# Minibinder design against a Microvirga DUF2384 protein

The target is a DUF2384 domain-containing protein from Microvirga, possibly a single domain of it. Its binding site is mostly helical, with a hydrophobic patch bordered by charged residues, many of them arginines.

Target sequence: MSAAPAASIQSHDAAIVAKAVSRAAERLGLPGKVLGATIGLSEPSISRLKKGSYVLAPDSKSFELAILFLRAYRSLDAIVGGDATVAGRWLNSFNTALNARPVDAIQRITGLYQIIEYLDSRRAPL

Starting binder, 63 residues: MSKEEEIKRIYRDILEALIRIFARDGKDEYKEEYAFMGRLAKLYGNKYSKEDVIEFIKKYKKR

Computed backbone of the complex, before any changes:
Amino acid sequence: MSAAPAASIQSHDAAIVAKAVSRAAERLGLPGKVLGATIGLSEPSISRLKKGSYVLAPDSKSFELAILFLRAYRSLDAIVGGDATVAGRWLNSFNTALNARPVDAIQRITGLYQIIEYLDSRRAPL
Amino acid sequence: MSKEEEIKRIYRDILEALIRIFARDGKDEYKEEYAFMGRLAKLYGNKYSKEDVIEFIKKYKKR
Repeated sequence: MSAAPAASIQSHDAAIVAKAVSRAAERLGLPGKVLGATIGLSEPSISRLKKGSYVLAPDSKSFELAILFLRAYRSLDAIVGGDATVAGRWLNSFNTALNARPVDAIQRITGLYQIIEYLDSRRAPL
Repeated sequence: MSKEEEIKRIYRDILEALIRIFARDGKDEYKEEYAFMGRLAKLYGNKYSKEDVIEFIKKYKKR
């Protein structure tokens, strides 16, 4: 993991990243507990993040995981053409390539990477 | 792949995610978000100008 992405982002910009994470999770229908497990935050911290009152420090592990989550979201959204219902259904359906439901796999760092790799291999260029 | 190229890919992916998240709703309320997108585009060279970000927003809203 590189510190360079965090070094280029100001604290105000980090708030925008946090807002983006919350919006993406809402569109996907991810429960707060699932999002927390994905980006390494407790349920109370996720509640504060959704309200805009959690400071997601750019040099934190949670910020790095948040960036990976946004990458996964971007790839999934591209595949489904912006259809959040289709995206949500994909997350909750058993995927034989992942040997898991994506909503369960995403909660582990190894599963998050597998999801990103899976989606990137199937994404049409923008 | 060099570390610099990997960092550029990461920031491009963030930019594309922000466009998909905020540009779909597409109005003045996201002024701070658009400013951040412009800074991300500028950080990674002349290929991603402020005008390019605006064009991405137009393309995404059309889809």

Nothing here has been measured: all structures and outcomes are computed predictions.

Binder helix 1 supplies most of the starting interface, laying Ile14, Ala17, Ile21 and Phe22 against the target, with salt bridges alongside. Helix 2 adds Glu33, Phe36 and Arg39. Each design edits the baseline, the best binder so far, and is compared with it. Residues belong to the binder unless marked as the target's.

## 1. K3E + E32A + R39K

With K3E + E32A + R39K, predicted association with the target is on par with the baseline. Position 3 has no steady contact, and position 32 only grazes target Ile16, before and after. Lys39 keeps the positive charge and the salt bridge to target Asp13. The edits are not kept.

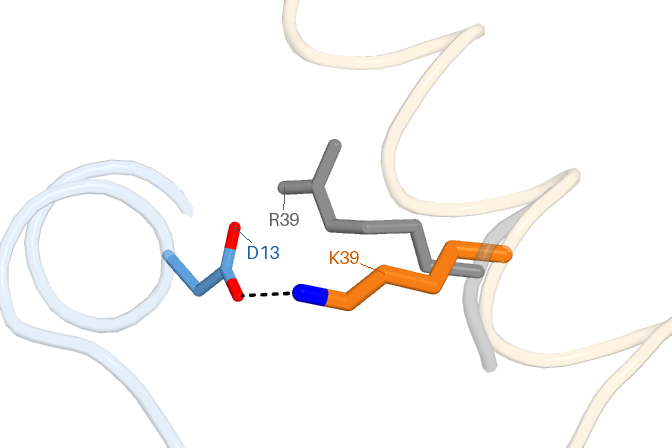
R39K beside target Asp13, with the old side chain gray, the new one orange and target residues blue. The close-ups each come from a single predicted structure, whose polar contacts are dashed; a bond that most other predictions lack is treated as absent in the text.

## 2. I7L + R24Y + I57L

I7L + R24Y + I57L is probably neutral for predicted binding. Tyr24 removes a positive charge near target Arg27 but gives up a salt bridge to target Asp77, resting on target Gly82 instead. These effects may cancel. Positions 7 and 11 lose target Pro5, while position 57, in helix 3, stays out of contact. The baseline stands.

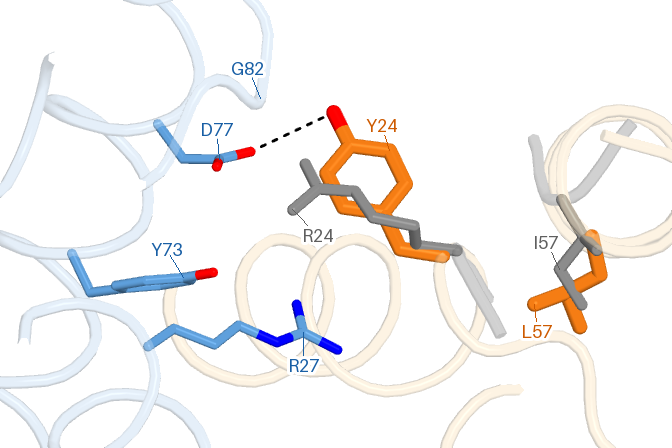
R24Y and I57L, with target Arg27, Tyr73, Asp77 and Gly82.

## 3. I14V + R39K

Following I14V + R39K, the target is predicted to be bound better than by the baseline. The smaller Val14 still packs against target Ile67. Lys39 keeps its salt bridge and adds a hydrogen bond to the backbone of target Ser8. Tyr44 gains target Pro5 as Tyr11 loses its hydrogen bond there. R39K brought no gain in design 1, hinting at a role for Val14, but neither edit is isolated. Both are carried forward.

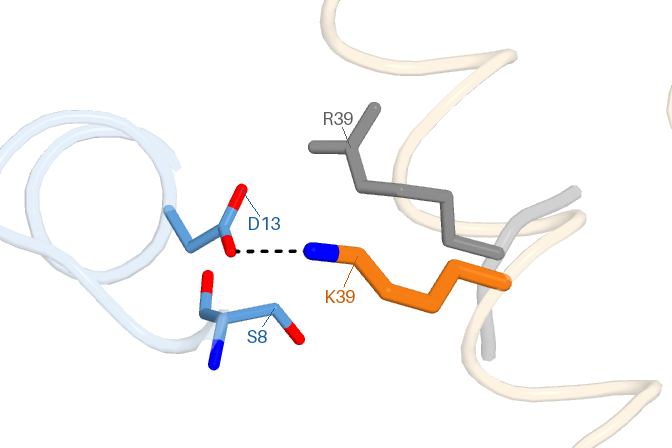
R39K with target Ser8 and Asp13.

## 4. D25A + D28E + E29S

Incorporating D25A + D28E + E29S is expected to boost affinity. Ala25, at the end of helix 1, gives up salt bridges to target Arg23 and Arg27, and loop positions 28 and 29 have no steady contacts. Elsewhere, Arg9 pairs with target Asp120 and Phe22 reaches target Ile16. The local contacts do not explain the gain, though alanine's preference for helices may help. This becomes the baseline.

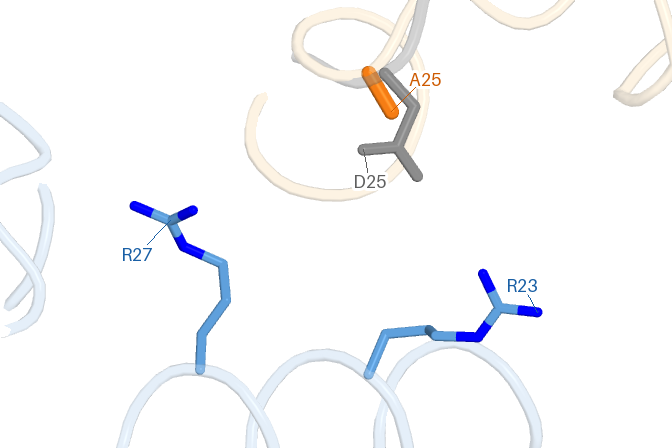
D25A with target Arg23 and Arg27.

## 5. E6D + I10P + Y11F + E16L

For the binder carrying E6D + I10P + Y11F + E16L, modelled association is strongly disfavored. Pro10 loses isoleucine's packing on target Ser2 and Arg71, and proline probably distorts helix 1. Phe11 lacks the hydroxyl to bond with the backbone of target Ala6, and retains only target Ile9. Leu16 cannot form a salt bridge with target Arg74. Position 6 had little contact to lose. None is kept.

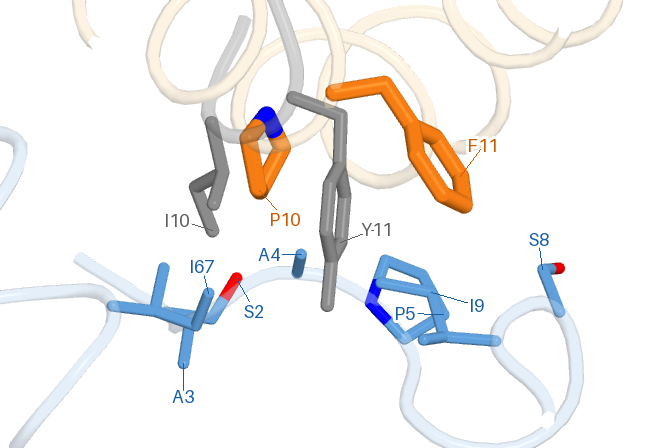
Y11F and I10P, with target residues including Pro5, Ile9 and Ile67.

## 6. Y11F + E16D + F22L

Y11F + E16D + F22L gives a far worse predicted binder. No reliable pose emerges, so only the old contacts offer clues. The edits remove Tyr11's hydroxyl, shorten the acid paired with target Arg74, and shrink the side chain covering target Ile16, Lys19 and Ala20. Even conservative changes may add up when all fall at the interface. The baseline stands.

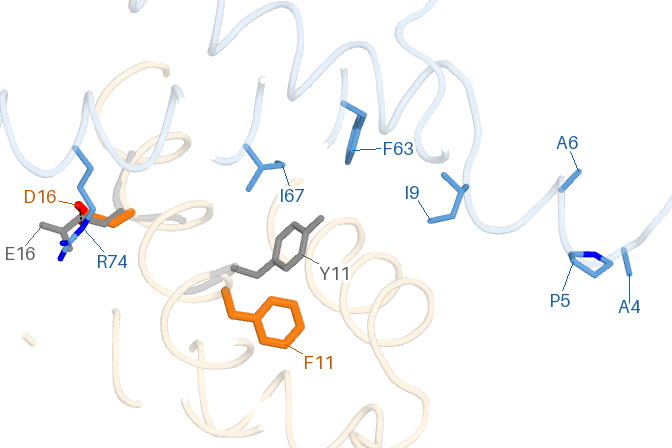
Y11F and E16D, with target residues including Ala6, Ile9, Ile67 and Arg74.

## 7. E6R + R24Y

Following E6R + R24Y, the target is expected to be bound less well. Tyr24 packs on target Arg27 and replaces the salt bridge to target Asp77 with a hydrogen bond. Arg6 finds no steady partner, and Arg9 loses target Asp120. Added positive charge may suit this arginine-rich site poorly, but the cause is not isolated. Both edits are dropped.

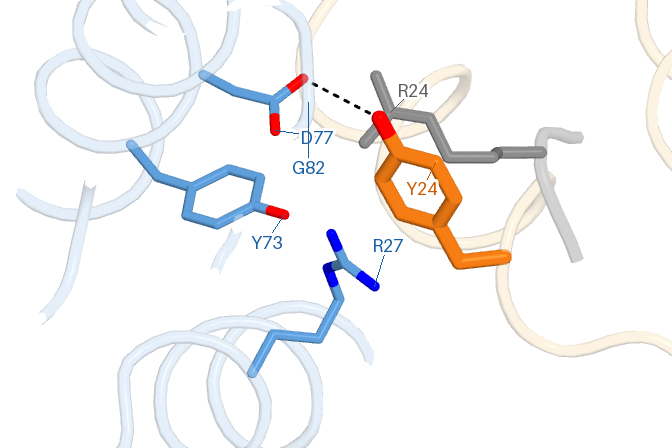
R24Y with target Arg27, Tyr73, Asp77 and Gly82.

## 8. D13T + E16D + R20F

Incorporating D13T + E16D + R20F is predicted to reduce affinity sharply. Neutral Thr13 loses the salt bridges to target Arg71 and Arg74, and Phe20 loses the one to target Asp77. Asp16 holds target Arg74 and adds target Arg123, but the pose shifts. The charge pairs along helix 1 probably help position the binder. The edits are discarded.

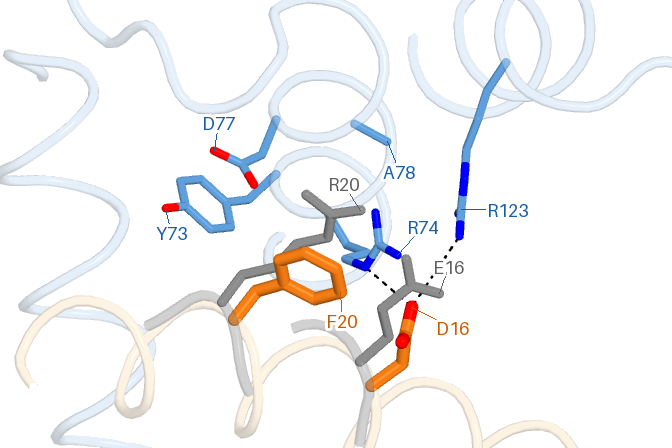
R20F and E16D, with target residues including Arg74, Asp77 and Arg123.

## 9. R20K + E32V

With R20K + E32V, computed association is heavily disfavored. The binder has no dependable pose. Arg20 packed along target Arg74, Asp77 and Ala78 while pairing with the aspartate. Lysine keeps the charge but lacks the flat guanidinium group, which may be what fits here. Glu32 was peripheral, although valine could weaken helix 2. Neither edit is kept.

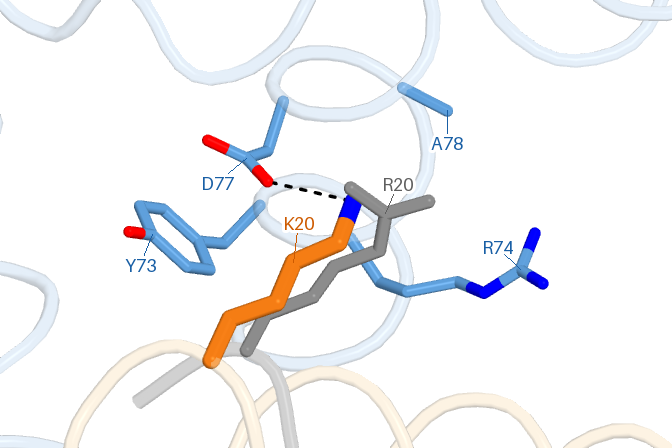
R20K with target Tyr73, Arg74, Asp77 and Ala78.

## 10. A17R + R20Q + I21L

A17R + R20Q + I21L is much worse for predicted binding. Again, no pose can be trusted. Ala17 sat against target Leu70 and Arg74, where arginine would probably be crowded and repelled. Gln20 removes the charge facing target Asp77, and Leu21 reshapes the side chain fitted against target Ala20, Ala24 and Tyr73. The baseline is unchanged.

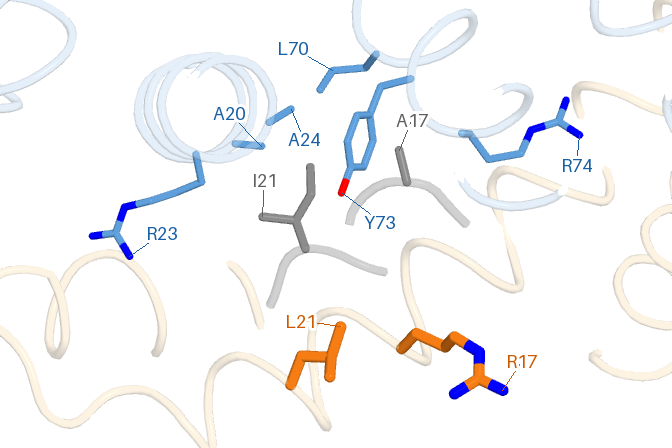
A17R and I21L laid onto the earlier design's pose, with target residues including Ala20, Leu70, Tyr73 and Arg74.

## 11. I7L + R24Y + K27E

Following I7L + R24Y + K27E, the target should be bound better, according to the prediction. In the loop, Lys27 sat unfavorably near target Arg23, whereas Glu27 forms salt bridges with both target Lys19 and Arg23. Leu7 picks up target Pro5, and Tyr24 packs on target Arg27 and hydrogen-bonds to target Asp77. The charge reversal is a plausible contributor, since the other two edits brought no gain in design 2, though on a different baseline. All three are carried forward.

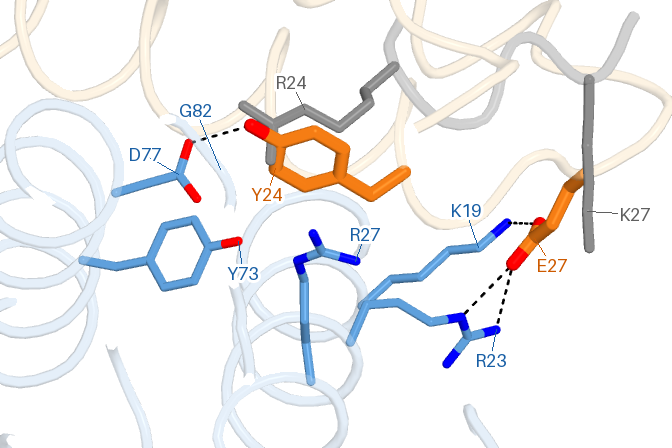
R24Y and K27E, with target residues including Lys19, Arg23, Arg27 and Asp77.

## 12. R12S + F36L + N46A

Incorporating R12S + F36L + N46A is expected to lower affinity greatly. Phe36 spans target Ile9, Asp13, Ile16 and Val17, while the smaller leucine misses the first and last of these. Tyr11 also loses target Ile67. Positions 12 and 46 make no steady contact, so thinner hydrophobic packing is the likeliest explanation. The edits are dropped.

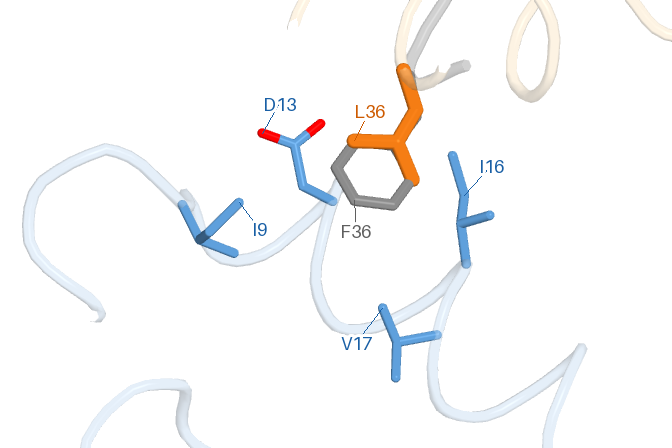
F36L with target Ile9, Asp13, Ile16 and Val17.

## 13. R9K + E32A + K47N + V53I

For the binder carrying R9K + E32A + K47N + V53I, predicted association is favored over the baseline. Lys9 forms a salt bridge with target Asp120, although it remains near target Arg71 and now also approaches target Arg123. Ile10 gains packing on target Met1, and Lys39 on target Asp13. Position 32 stays marginal, and positions 47 and 53 stay out of contact, so the source of the gain is unclear. This is the new baseline.

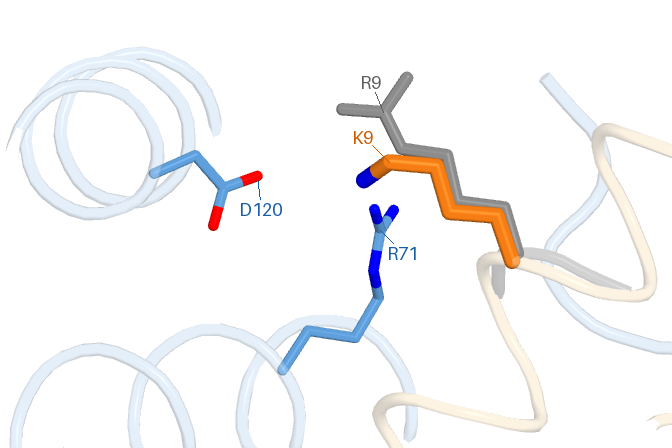
R9K with target Arg71 and Asp120.

## 14. Y24Q + K58E

Y24Q + K58E gives a better predicted binder. Gln24 keeps the packing on target Arg27 and the hydrogen bond to target Asp77, and adds one to target Tyr73. An uncharged amide can both donate and accept hydrogen bonds, which seems to suit this mixed-charge spot. Glu58, in helix 3, has no steady contact but could help through overall charge. Both are kept.

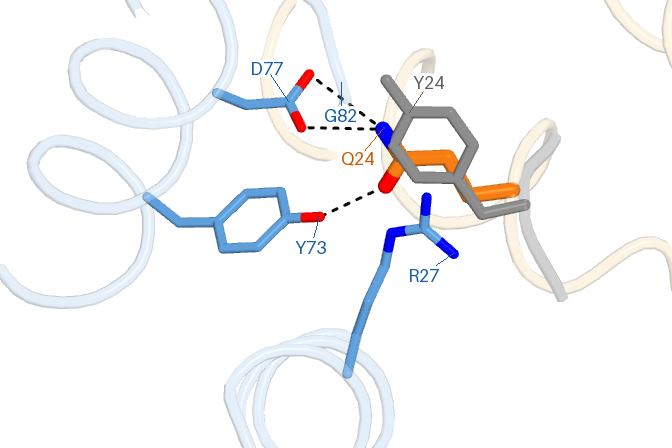
Y24Q with target Arg27, Tyr73, Asp77 and Gly82.

## 15. K3W + Y11I + R20H + Y44M

Following K3W + Y11I + R20H + Y44M, modelled binding is far poorer. The placement of the binder becomes uncertain. Histidine is shorter than Arg20 and mostly neutral, so it is unlikely to preserve the salt bridge to target Asp77. Ile11 removes a ring that packed on target Pro5 and Ile67. Positions 3 and 44 had little or no contact. The baseline stands.

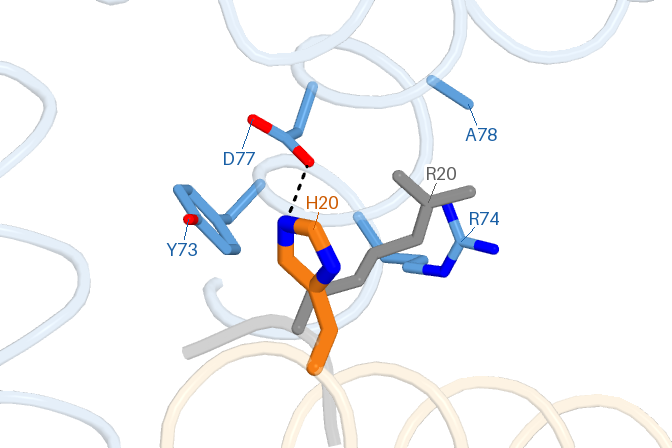
R20H with target Tyr73, Arg74, Asp77 and Ala78.

## 16. E16H + I21L

Incorporating E16H + I21L is predicted to cut affinity substantially. His16 makes a hydrogen bond to target Arg74 in place of the salt bridge. Leu21 keeps isoleucine's partners and adds target Arg23, yet Leu7 and Tyr11 lose target Pro5, and Arg20 loses target Arg74. Either the missing charge or the altered branching may unsettle helix 1. Neither edit is kept.

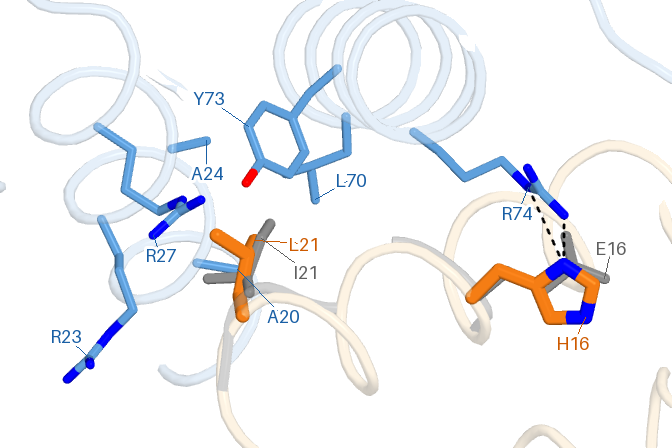
I21L and E16H, with target residues including Ala20, Arg23, Tyr73 and Arg74.

## 17. I10W + F22H

With I10W + F22H, predicted association falls far below the baseline. No convincing pose is found. Tryptophan may be too bulky where Ile10 packed on target Arg71, and polar histidine is probably a poor substitute for Phe22 against target Ile16, Lys19 and Ala20. Both are discarded.

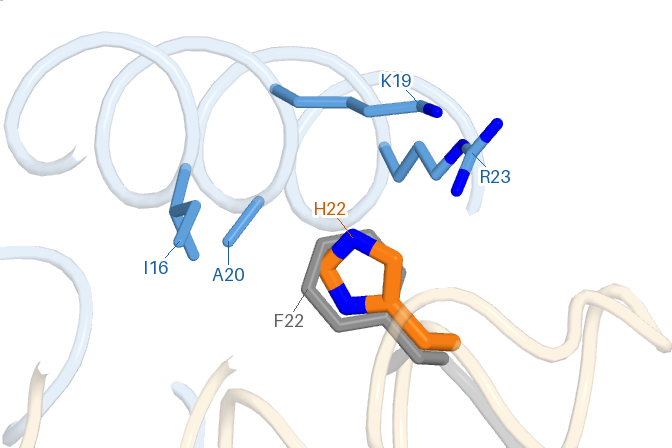
F22H with target Ile16, Lys19, Ala20 and Arg23.

## 18. F36L + Y44G

F36L + Y44G is far worse for expected binding. As in design 12, Leu36 misses target Ile9 and Val17, and Tyr11 loses target Ile67. The repeat strengthens the case for phenylalanine, although Gly44 also removes slight contact with target Pro5 and Ser8 and may destabilize helix 2. The baseline is retained.

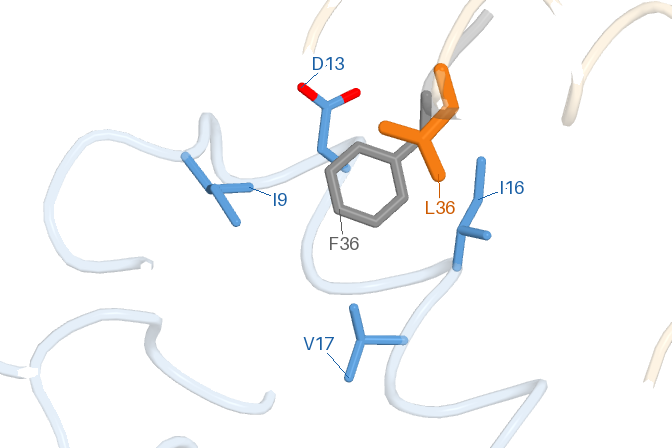
F36L with target Ile9, Asp13, Ile16 and Val17.

## 19. K3E + Q24Y + Y44I

Following K3E + Q24Y + Y44I, the target is predicted to be bound much less well. Tyr24 gives up the hydrogen bond to target Tyr73, Ile44 has no steady contact, and Glu3 merely brushes target Ser2. Leu7, Tyr11 and Arg20 all lose packing. Tyr24 was present in earlier baselines, so the change at position 44 may share responsibility. The edits are dropped.

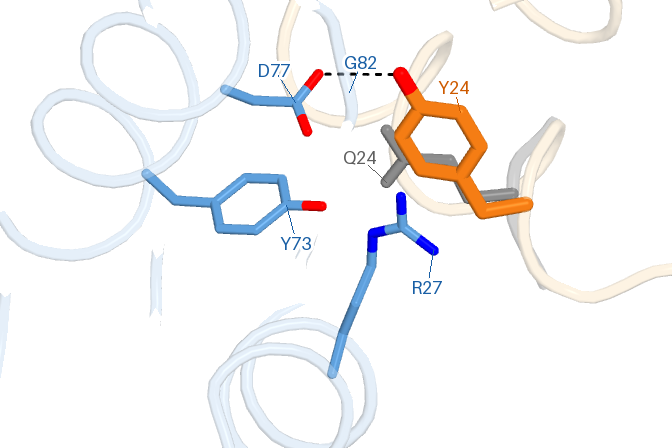
Q24Y with target Arg27, Tyr73, Asp77 and Gly82.

## Best design

Design 14 is the best overall, with a confidently modelled interface and far better predicted binding than the start. It carries I7L + R9K + I14V + R24Q + D25A + K27E + D28E + E29S + E32A + R39K + K47N + V53I + K58E.

Final sequence: MSKEEELKKIYRDVLEALIRIFAQAGEESYKAEYAFMGKLAKLYGNNYSKEDIIEFIEKYKKR

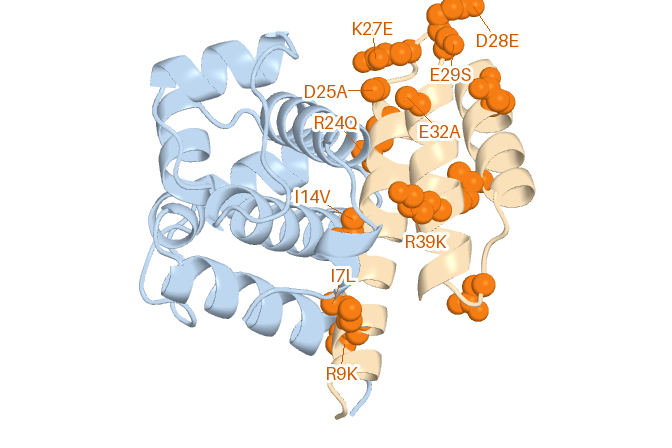
The final complex, with the target pale blue, the binder pale orange and side chains that differ from the start as orange spheres.

## What the target wants

The predictions favor a closely fitted hydrophobic face: Tyr11 on target Pro5 and Ile67, Val14 on target Ile67, small Ala17 on target Leu70, and Ile21 and Phe22 around target Ala20. From helix 2, Phe36 covers target Ile9, Ile16 and Val17.

Around this face, they favor matched charges. Asp13 and Glu16 meet target Arg74, with Asp13 also reaching target Arg71. Glu27 and Glu33 meet target Lys19, with Glu27 also reaching target Arg23. Arg20 pairs with target Asp77, and Lys39 with target Asp13. Neutral Gln24 links target Tyr73 and Asp77.

Every design replacing Arg20 fares far worse in the predictions, even with lysine. They also argue against losing the acids at 13 and 16, replacing the aromatics at 11, 22 and 36, putting leucine at 21, and placing proline or bulky residues at 10 and 17. Because the edits always come in groups, these preferences are inferences, best supported where a pattern recurs, as at Arg20 and Phe36.